Reading a nanobody interface on an archaeal thioredoxin-like fold

The target is a thioredoxin-like fold domain-containing protein from a Candidatus Bathyarchaeota archaeon, and the sequence shown may be just one domain of it. The site combines exposed strands with neighbouring helix and loop residues. The binder is a nanobody, and numbering runs sequentially along each chain rather than following an antibody scheme.

Target sequence: MEEEAVLFVKSEKIEHVEWSMPHHDHWCSAGYRATKTDFVLGEEDRKAVEALEKSGLNYKVIDLTFASAATRLKAKLEGVNTTPTLTYKGRKIKGLQQILNMLTAVANIQQK

Starting nanobody: EVQLVESGGGLVQAGGSLRLSCVASGILYFYGRMAWYRQPPGNERDWVATINAKKTKDADSVKGRFTVSRDNAKNTLYLQMNSLEPEDTATYYCWDENRDIWGQGTLVTVSS

Here is the predicted structure of the unmutated complex.
């Protein structure tokens, strides 16, 4: 029986306003205004995901930016106030370095 | 608003192959658990295959014929479908379980 690790992260929403000039004729509109939305993880969140991917653990990611209001409230009530935060086997590990330390410890125990 | 976009569907004869692709409409890193589902005409959406890290799991109905994969460099999820049968006819959907977002679907029609 293998328990699932759950990693909480928070994507940053980045909106871009771009002018598009598909034709050199400026009389039509001077350009087209377009908005593009990207979602990017901060460096610590991204590194935590990468470490979990390499660990081989069965894992799930909850991106709080995309989560329902109910899910965000539940996470807050359970003490998830910062990201990255990892829950595994009933333990809550906050912060990238602590997550990395825990993944190393788990690997060493499993090799015994 | 970010959406997943499937492509690669179409009409194919029984015994043929198709490769479906799933990308995001903006920048969105793919990680963790992602899946393909399908909805045959007039039926409910059925699970097809799941990928989590490098581990995959397939529905019995497609075992040995379909392969899910992920190319992190291209940030793309794939479904390779071989030995297609008429019962594989369906709209195929990409799902990002981490963010609970779906694509609009791509239609696959398999003729006998």
């Amino acid at each position: 029986m293998e328990e699932e690790a759950v990693l909480f992260v928070k994507s940053e929403k980045i909106e871009h306003v771009e002018w598009s000039m598909p034709h050199h004729d400026h009389w039509c509109s001077a350009g087209y205004r377009a908005t593009k939305t990207d979602f990017v993880l901060g460096e610590e969140d991204r590194k935590a995901v990468e470490a979990l991917e390499k660990s081989g653990l069965n894992y799930k990611v909850i991106d709080l930016t995309f989560a329902s209001a109910a899910t965000r409230l539940k996470a807050k009530l359970e003490g998830v106030n910062t990201t990255p935060t990892l829950t595994y086997k009933g333990r809550k590990i906050k912060g990238l370095q602590q997550i990395l330390n825990m993944l190393t410890a788990v690997a060493n125990i499993q090799q015994k | 608003e970010v959406q997943l976009v499937e492509s690669g569907g179409g009409l194919v004869q029984a015994g043929g192959s198709l490769r479906l692709s799933c990308v995001a409409s903006g920048i969105l890193y793919f990680y963790g658990r992602m899946a393909w589902y399908r909805q045959p005409p007039g039926n409910e959406r059925d699970w097809v295959a799941t990928i989590n890290a490098k581990k995959t799991k397939d529905a019995d109905s497609v075992k040995g014929r379909f392969t899910v994969s992920r190319d992190n460099a291209k940030n793309t999820l794939y479904l390779q479908m071989n030995s297609l049968e008429p019962e594989d006819t369906a709209t195929y959907y990409c799902w990002d379980e981490n963010r609970d977002i779906w694509g609009q679907g791509t239609l696959v029609t398999v003729s006998s």

At the start, the binder's CDR1 loop lies against target residues including Phe39, Leu41, Val49 and Phe66. CDR2 meets the target around Glu53 and Tyr59, and CDR3 reaches Val61, Asp63 and Phe66. Every structure and every change in binding described here is a computed prediction, with no measurement to confirm it.

1. In CDR1, the binder's Gly32 hydrogen-bonds through its backbone to the target's Tyr59. What happens when G32F gives it an aromatic side chain? The mutant outperforms the start in silico and becomes the best design so far. Phe32 rests against the target's Phe66, and the pose shifts: binder Tyr29 gains contacts with target Asp38 and Phe39, while binder Val2 and Ile27 lose some of theirs. Both the ring contact and the repositioning may contribute.

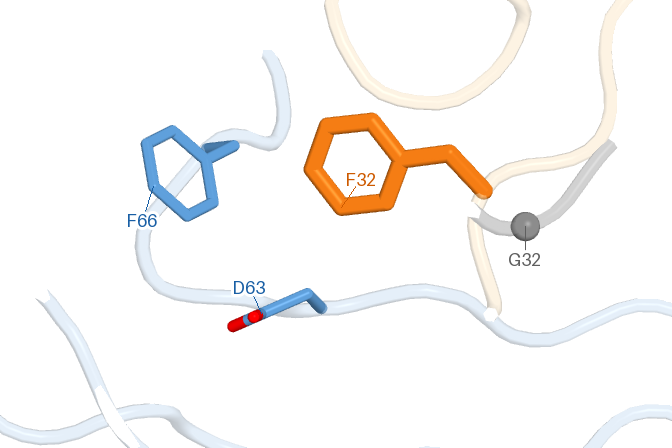
G32F near target Asp63 and Phe66, with the old binder laid onto the new pose, the old side chain in gray, the new one in orange and target residues in blue. Throughout, dashed lines are the polar contacts of just the one model drawn; the discussion ignores those that don't recur across predictions.

2. The binder's Tyr29 now hydrogen-bonds to the target's Asp38 and the backbone of Phe39, and leans against Phe39 and Phe66. Can a smaller polar residue, through Y29N, do the same job? The mutant scores far below the best design so far. Asn29 only grazes the target's Phe39, Asp63 and Phe66, probably lacking both the reach for those bonds and a ring to set against the phenylalanines.

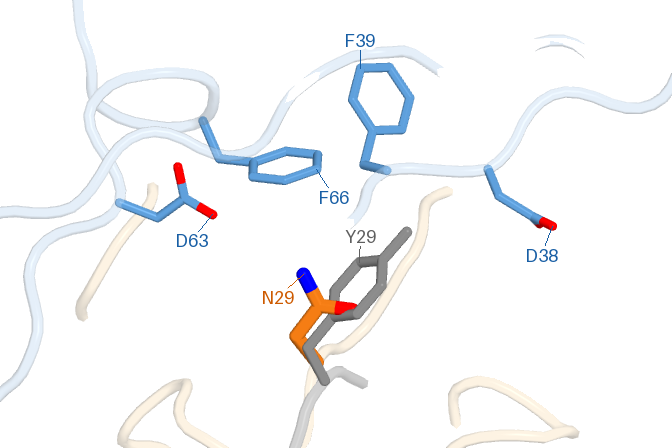
Y29N with target Asp38, Phe39, Asp63 and Phe66.

3. In CDR2, the binder's Asn52 touches the target's Tyr59 and hydrogen-bonds to its backbone. What does N52Q do by lengthening the side chain by one carbon? The modelled interaction gets much weaker. Gln52 still touches Tyr59 but loses the bond, and binder Tyr29 lets go of target Asp38, among other changes. The amide apparently has to sit at a particular distance.

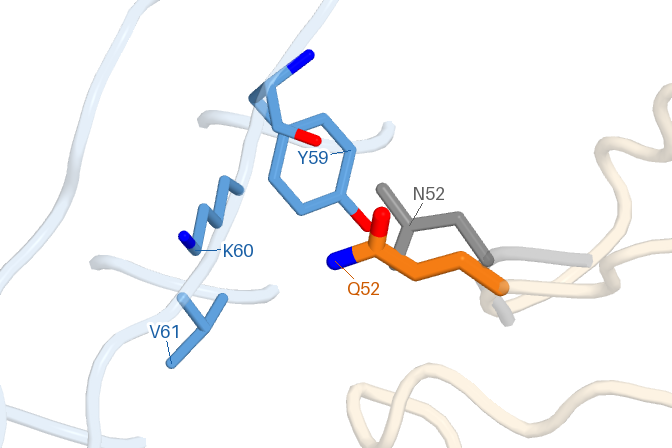
N52Q with target Tyr59, Lys60 and Val61.

4. Also in CDR2, the binder's Lys55 only brushes the target's Glu53, Gly56 and Leu57. Does K55R, which keeps the positive charge, make a difference? It ranks higher and is carried forward. Arg55 hydrogen-bonds with the target backbone at Glu53 and Leu57, bonds to Glu53 through its own backbone, and lies against Gly56 and Tyr59. These bonds, where a target helix gives way to a loop, plausibly outweigh the polar contacts lost elsewhere.

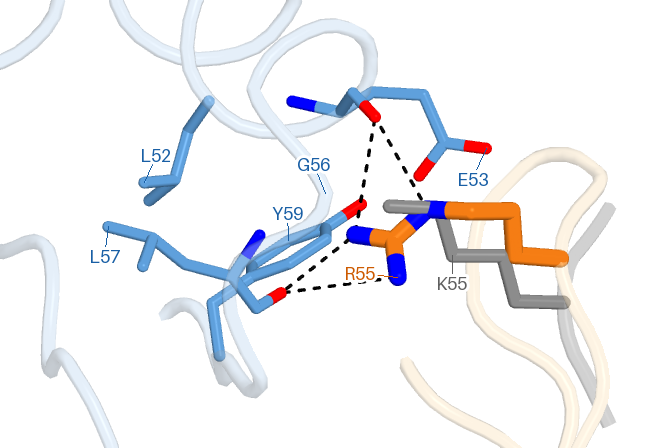
K55R with target Leu52, Glu53, Gly56, Leu57 and Tyr59.

5. With the binder's Arg55 bonded to target Glu53 and Leu57, what follows when R55G removes the side chain? The design is predicted to bind far worse, and no reliable bound arrangement emerges. Glycine offers no side-chain bonds and may also loosen the loop, though the uncertain structure leaves this a guess.

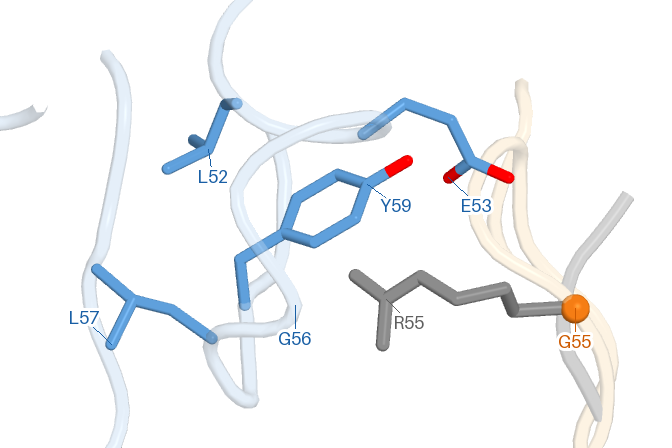
R55G laid onto the earlier design's pose, with target Leu52, Glu53, Gly56, Leu57 and Tyr59.

6. In CDR3, the binder's Glu97 sits against the target's Lys60. How does the charge reversal E97R fare? It underperforms heavily in silico, and the binder cannot be placed with confidence. Setting a bulky positive side chain beside a lysine is a likely cause.

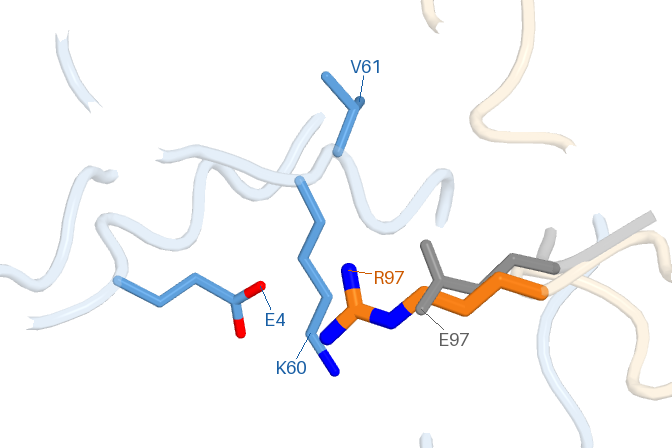
E97R laid onto the earlier design's pose, with target Glu4, Lys60 and Val61.

7. The binder's Arg33, in CDR1, forms a salt bridge with the target's Glu4, hydrogen-bonds to the Tyr59 backbone and touches Lys60. What is the effect of R33G? The mutant ranks lower than the best design so far. Gly33 keeps no lasting contact with the target, which suggests that the arginine's reach and charge are useful here.

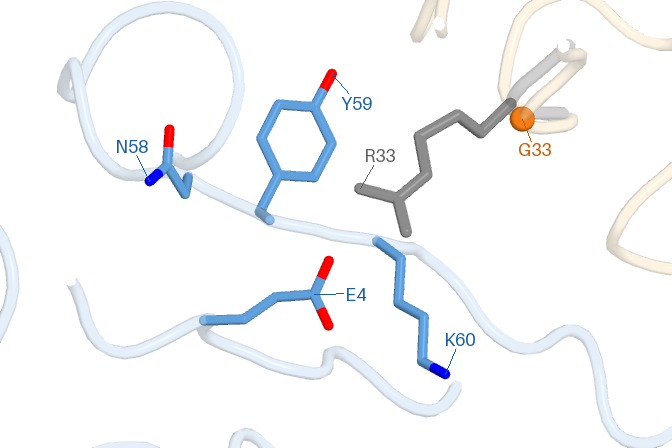
R33G with target Glu4, Asn58, Tyr59 and Lys60.

8. The binder's Tyr29 combines ring contacts to target Phe39 and Phe66 with hydrogen bonds to Asp38 and Phe39. Is the ring alone, as in Y29F, enough? The modelled interaction becomes far weaker. Phe29 still meets both phenylalanines, but the bonds vanish, and binder Arg99 loses touch with target Phe66. The hydroxyl therefore seems to be an important anchor.

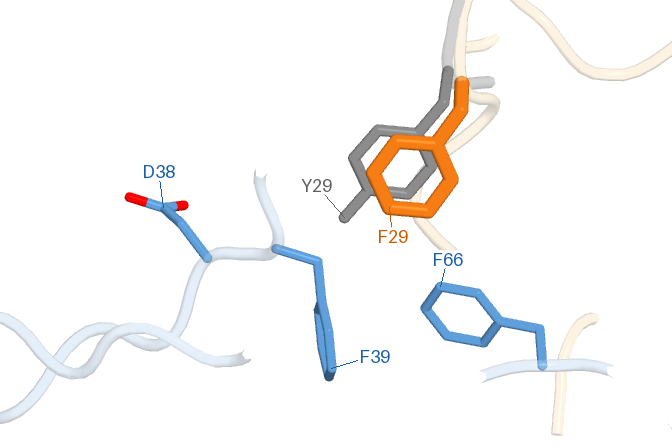
Y29F with target Asp38, Phe39 and Phe66.

9. The binder's Asn52 both touches the target's Tyr59 and bonds to its backbone. Would the compact, nonpolar side chain from N52V suit this spot? It scores far lower. Val52 keeps the touch but has no side-chain group for the bond, and the backbones of binder Lys54 and Arg55 lose their bonds to target Glu53. Asparagine may help hold this part of CDR2 in place.

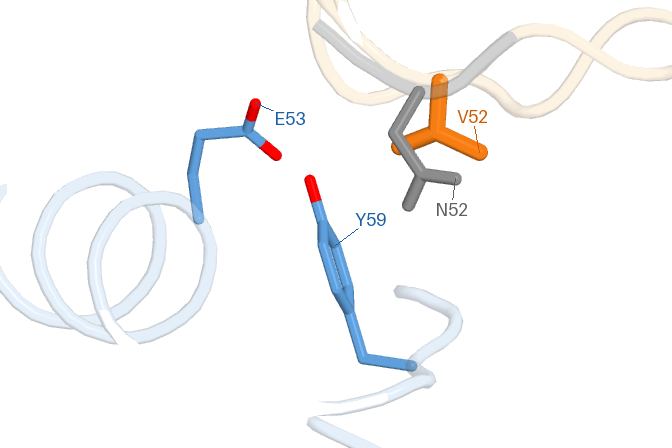
N52V with target Glu53 and Tyr59.

10. The binder's Arg55 lies along the target's Glu53, Gly56, Leu57 and Tyr59. What if R55E puts a negative charge there? Predicted binding is much worse. Glu55 makes only glancing contact, and binder Ala53 and Tyr31 lose touch with target Glu53 and Val49, respectively. A carboxylate cannot donate hydrogen bonds to backbone carbonyls and is probably repelled by Glu53.

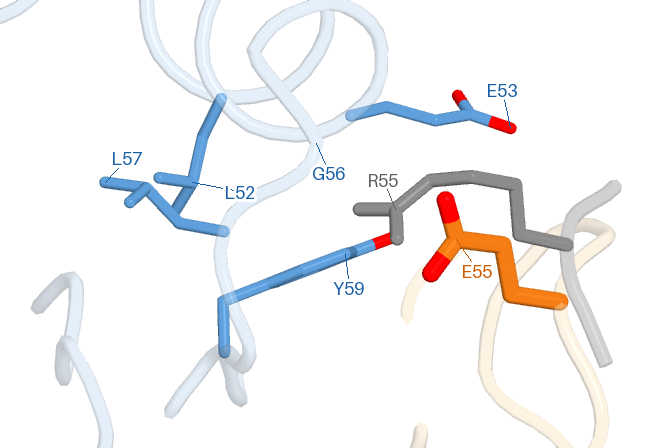
R55E with target Leu52, Glu53, Gly56, Leu57 and Tyr59.

11. In CDR1, the binder's Tyr31 nestles against the target's Leu41, Val49 and Val61, and touches and hydrogen-bonds to Asp63. Does Y31I suit this largely hydrophobic patch? The mutant ranks far lower, with no trustworthy placement on the target. Isoleucine is hydrophobic, but it presumably cannot both cover the patch and engage the aspartate.

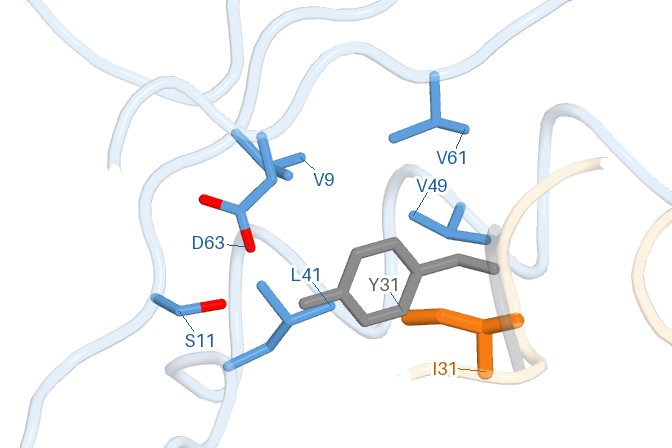
Y31I with target Val9, Ser11, Leu41, Val49, Val61 and Asp63.

12. In CDR3, the binder's Asp100 has no consistent contact with the target. Does adding one carbon with D100E change anything? The mutant is predicted to bind better and becomes the best design so far. Glu100 hydrogen-bonds to the target's Ser68, at both backbone and side chain, and to Thr71. The charge is unchanged, so extra reach is the likely explanation.

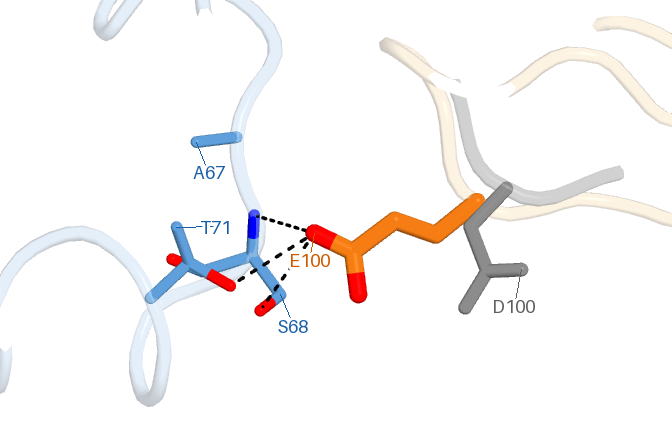
D100E with target Ala67, Ser68 and Thr71.

13. The binder's Asn52 still rests on the target's Tyr59 and bonds to its backbone. How does N52Y, offering a ring to that tyrosine, compare? It scores far below the best design so far. Tyr52 touches Tyr59 without the bond, and binder Tyr29, Arg33 and Asn98 each lose a hydrogen bond to the target. Like glutamine and valine, tyrosine seems unable to reproduce asparagine's short polar link.

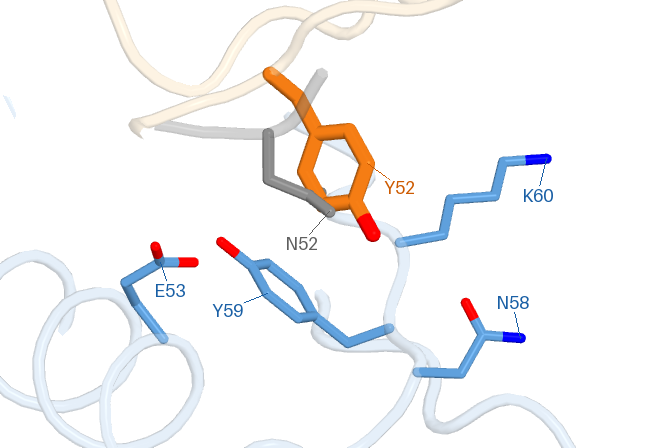
N52Y with target Glu53, Asn58, Tyr59 and Lys60.

14. In CDR3, the binder's Asn98 hydrogen-bonds to the target backbone at Val61 and Asp63. What does N98R do by bringing a positive charge near that aspartate? It underperforms by a wide margin in silico and yields no dependable complex. A small amide suits the exposed backbone of a strand, whereas arginine is probably too long for the same space.

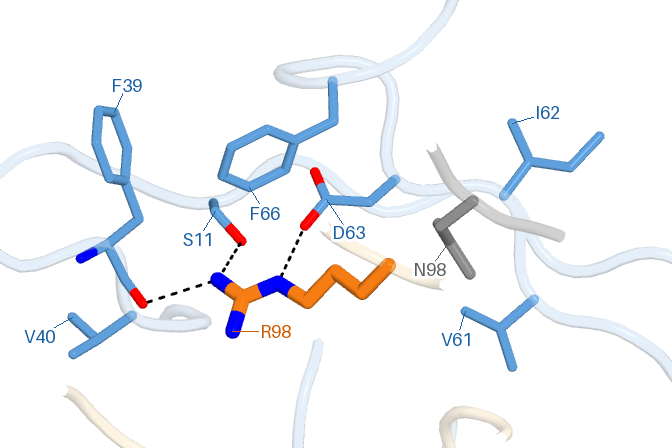
N98R with target Ser11, Phe39, Val40, Val61, Ile62, Asp63 and Phe66.

15. The binder's Tyr29 retains its bonds to target Asp38 and Phe39, along with its ring contacts. How does Y29F fare now that the binder carries Glu100? It ranks lower, though by less than in step 8. Phe29 again meets target Phe39 and Phe66 without hydrogen bonding, while binder Asn98 gains a contact with target Asp63. The hydroxyl appears to matter in both backgrounds.

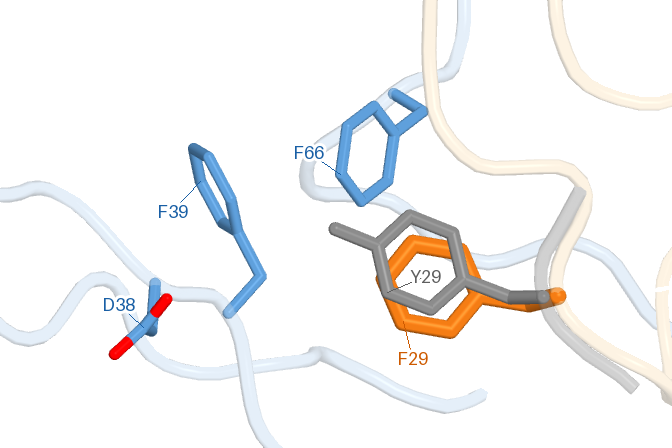
Y29F with target Asp38, Phe39 and Phe66.

16. The binder's Phe32 lies against the target's Phe66. What comes of enlarging its ring with F32W? The modelled interaction weakens sharply. Trp32 still meets Phe66, but binder Tyr29, Phe30 and Arg99 lose contacts with target Asp38, Val49 and Phe66, respectively. The larger ring probably nudges its neighbours out of place.

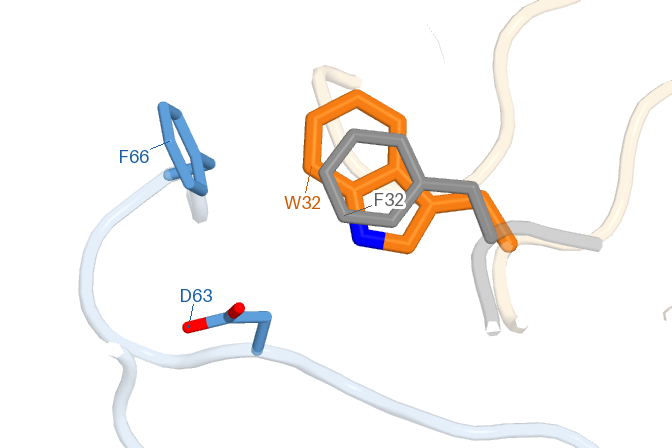
F32W with target Asp63 and Phe66.

17. The binder's Tyr31 spans the target's Leu41, Val49, Val61 and Asp63. Can Y31L, with a side chain branched differently from isoleucine, fill that space? The mutant scores far lower, and again the binder's position is uncertain. Moving the branch restores neither ring nor hydroxyl, which may be why leucine fares like isoleucine.

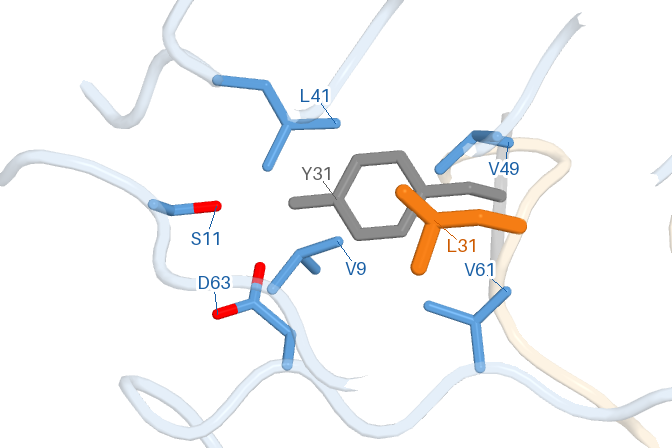
Y31L with target Val9, Ser11, Leu41, Val49, Val61 and Asp63.

18. The binder's Arg55 now bonds to the target backbone at Glu53, Gly56 and Leu57, and touches Tyr59. What happens with the short, uncharged side chain of R55T? The two designs rank about level, and Arg55 stays. Thr55 keeps the backbone bond to target Glu53 and hydrogen-bonds to it through the side chain too. Positive charge thus seems dispensable if the residue can bond well to this stretch.

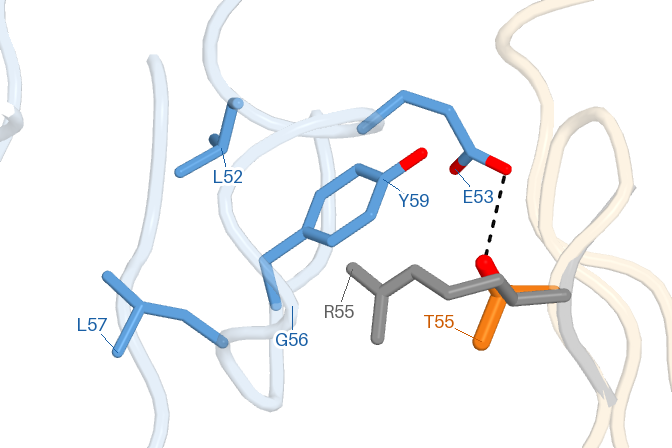
R55T with target Leu52, Glu53, Gly56, Leu57 and Tyr59.

19. The binder's Tyr31 covers target Leu41, Val49 and Val61 while bonding to Asp63. How does the smaller side chain of Y31V manage? It is predicted to bind much worse. Val31 reaches only Val49 and Val61, and binder Tyr29 and Asn98 lose their bonds to target Asp38 and Val61, respectively. All the aliphatic replacements remove ring and hydroxyl together, so their separate contributions remain unknown.

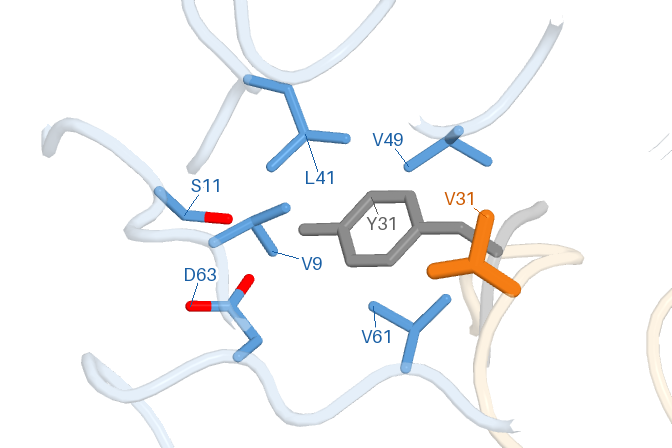
Y31V with target Val9, Ser11, Leu41, Val49, Val61 and Asp63.

The best design overall comes from step 12 and carries G32F, K55R and D100E. It ranks far higher than the starting nanobody, and its interface is predicted with confidence.

Final nanobody: EVQLVESGGGLVQAGGSLRLSCVASGILYFYFRMAWYRQPPGNERDWVATINAKRTKDADSVKGRFTVSRDNAKNTLYLQMNSLEPEDTATYYCWDENREIWGQGTLVTVSS

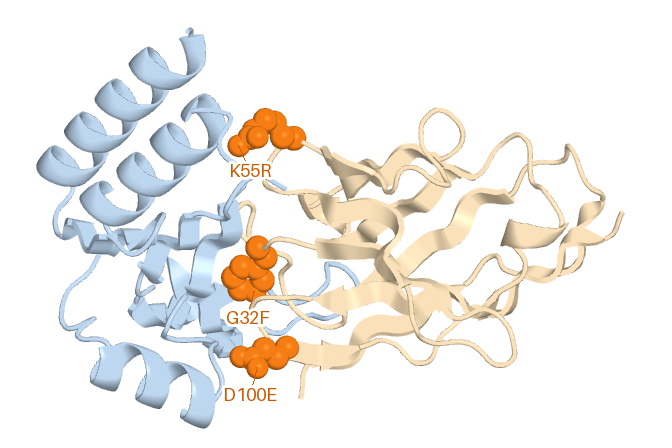
The whole final complex, with the target in pale blue, the binder in pale orange and the side chains that differ from the start as orange spheres.

For this target, the predictions favor an aromatic CDR1 supported by well-placed hydrogen bonds. Binder position 29 calls for tyrosine, whose ring meets target Phe39 and Phe66 while it bonds to Asp38 and the Phe39 backbone. Position 31 also calls for tyrosine, to cover target Leu41, Val49 and Val61 and reach Asp63. At 32, phenylalanine fits against target Phe66.

Around these rings, the models prefer asparagine at binder positions 52 and 98 to bond with the backbone of the target's Tyr59 to Asp63 strand. They favor arginine at 33 facing target Glu4, glutamate at 97 beside target Lys60, and glutamate at 100 to reach target Ser68 and Thr71. At 55, either arginine or threonine can engage the target around Glu53.

The predictions argue against losing tyrosine's hydroxyl at 29, aliphatic residues at 31, tryptophan at 32, and glycine at 33 or 55. They also disfavor longer or nonpolar side chains at 52, arginine at 98, and like charges placed together, as with Glu55 near target Glu53 or Arg97 near target Lys60.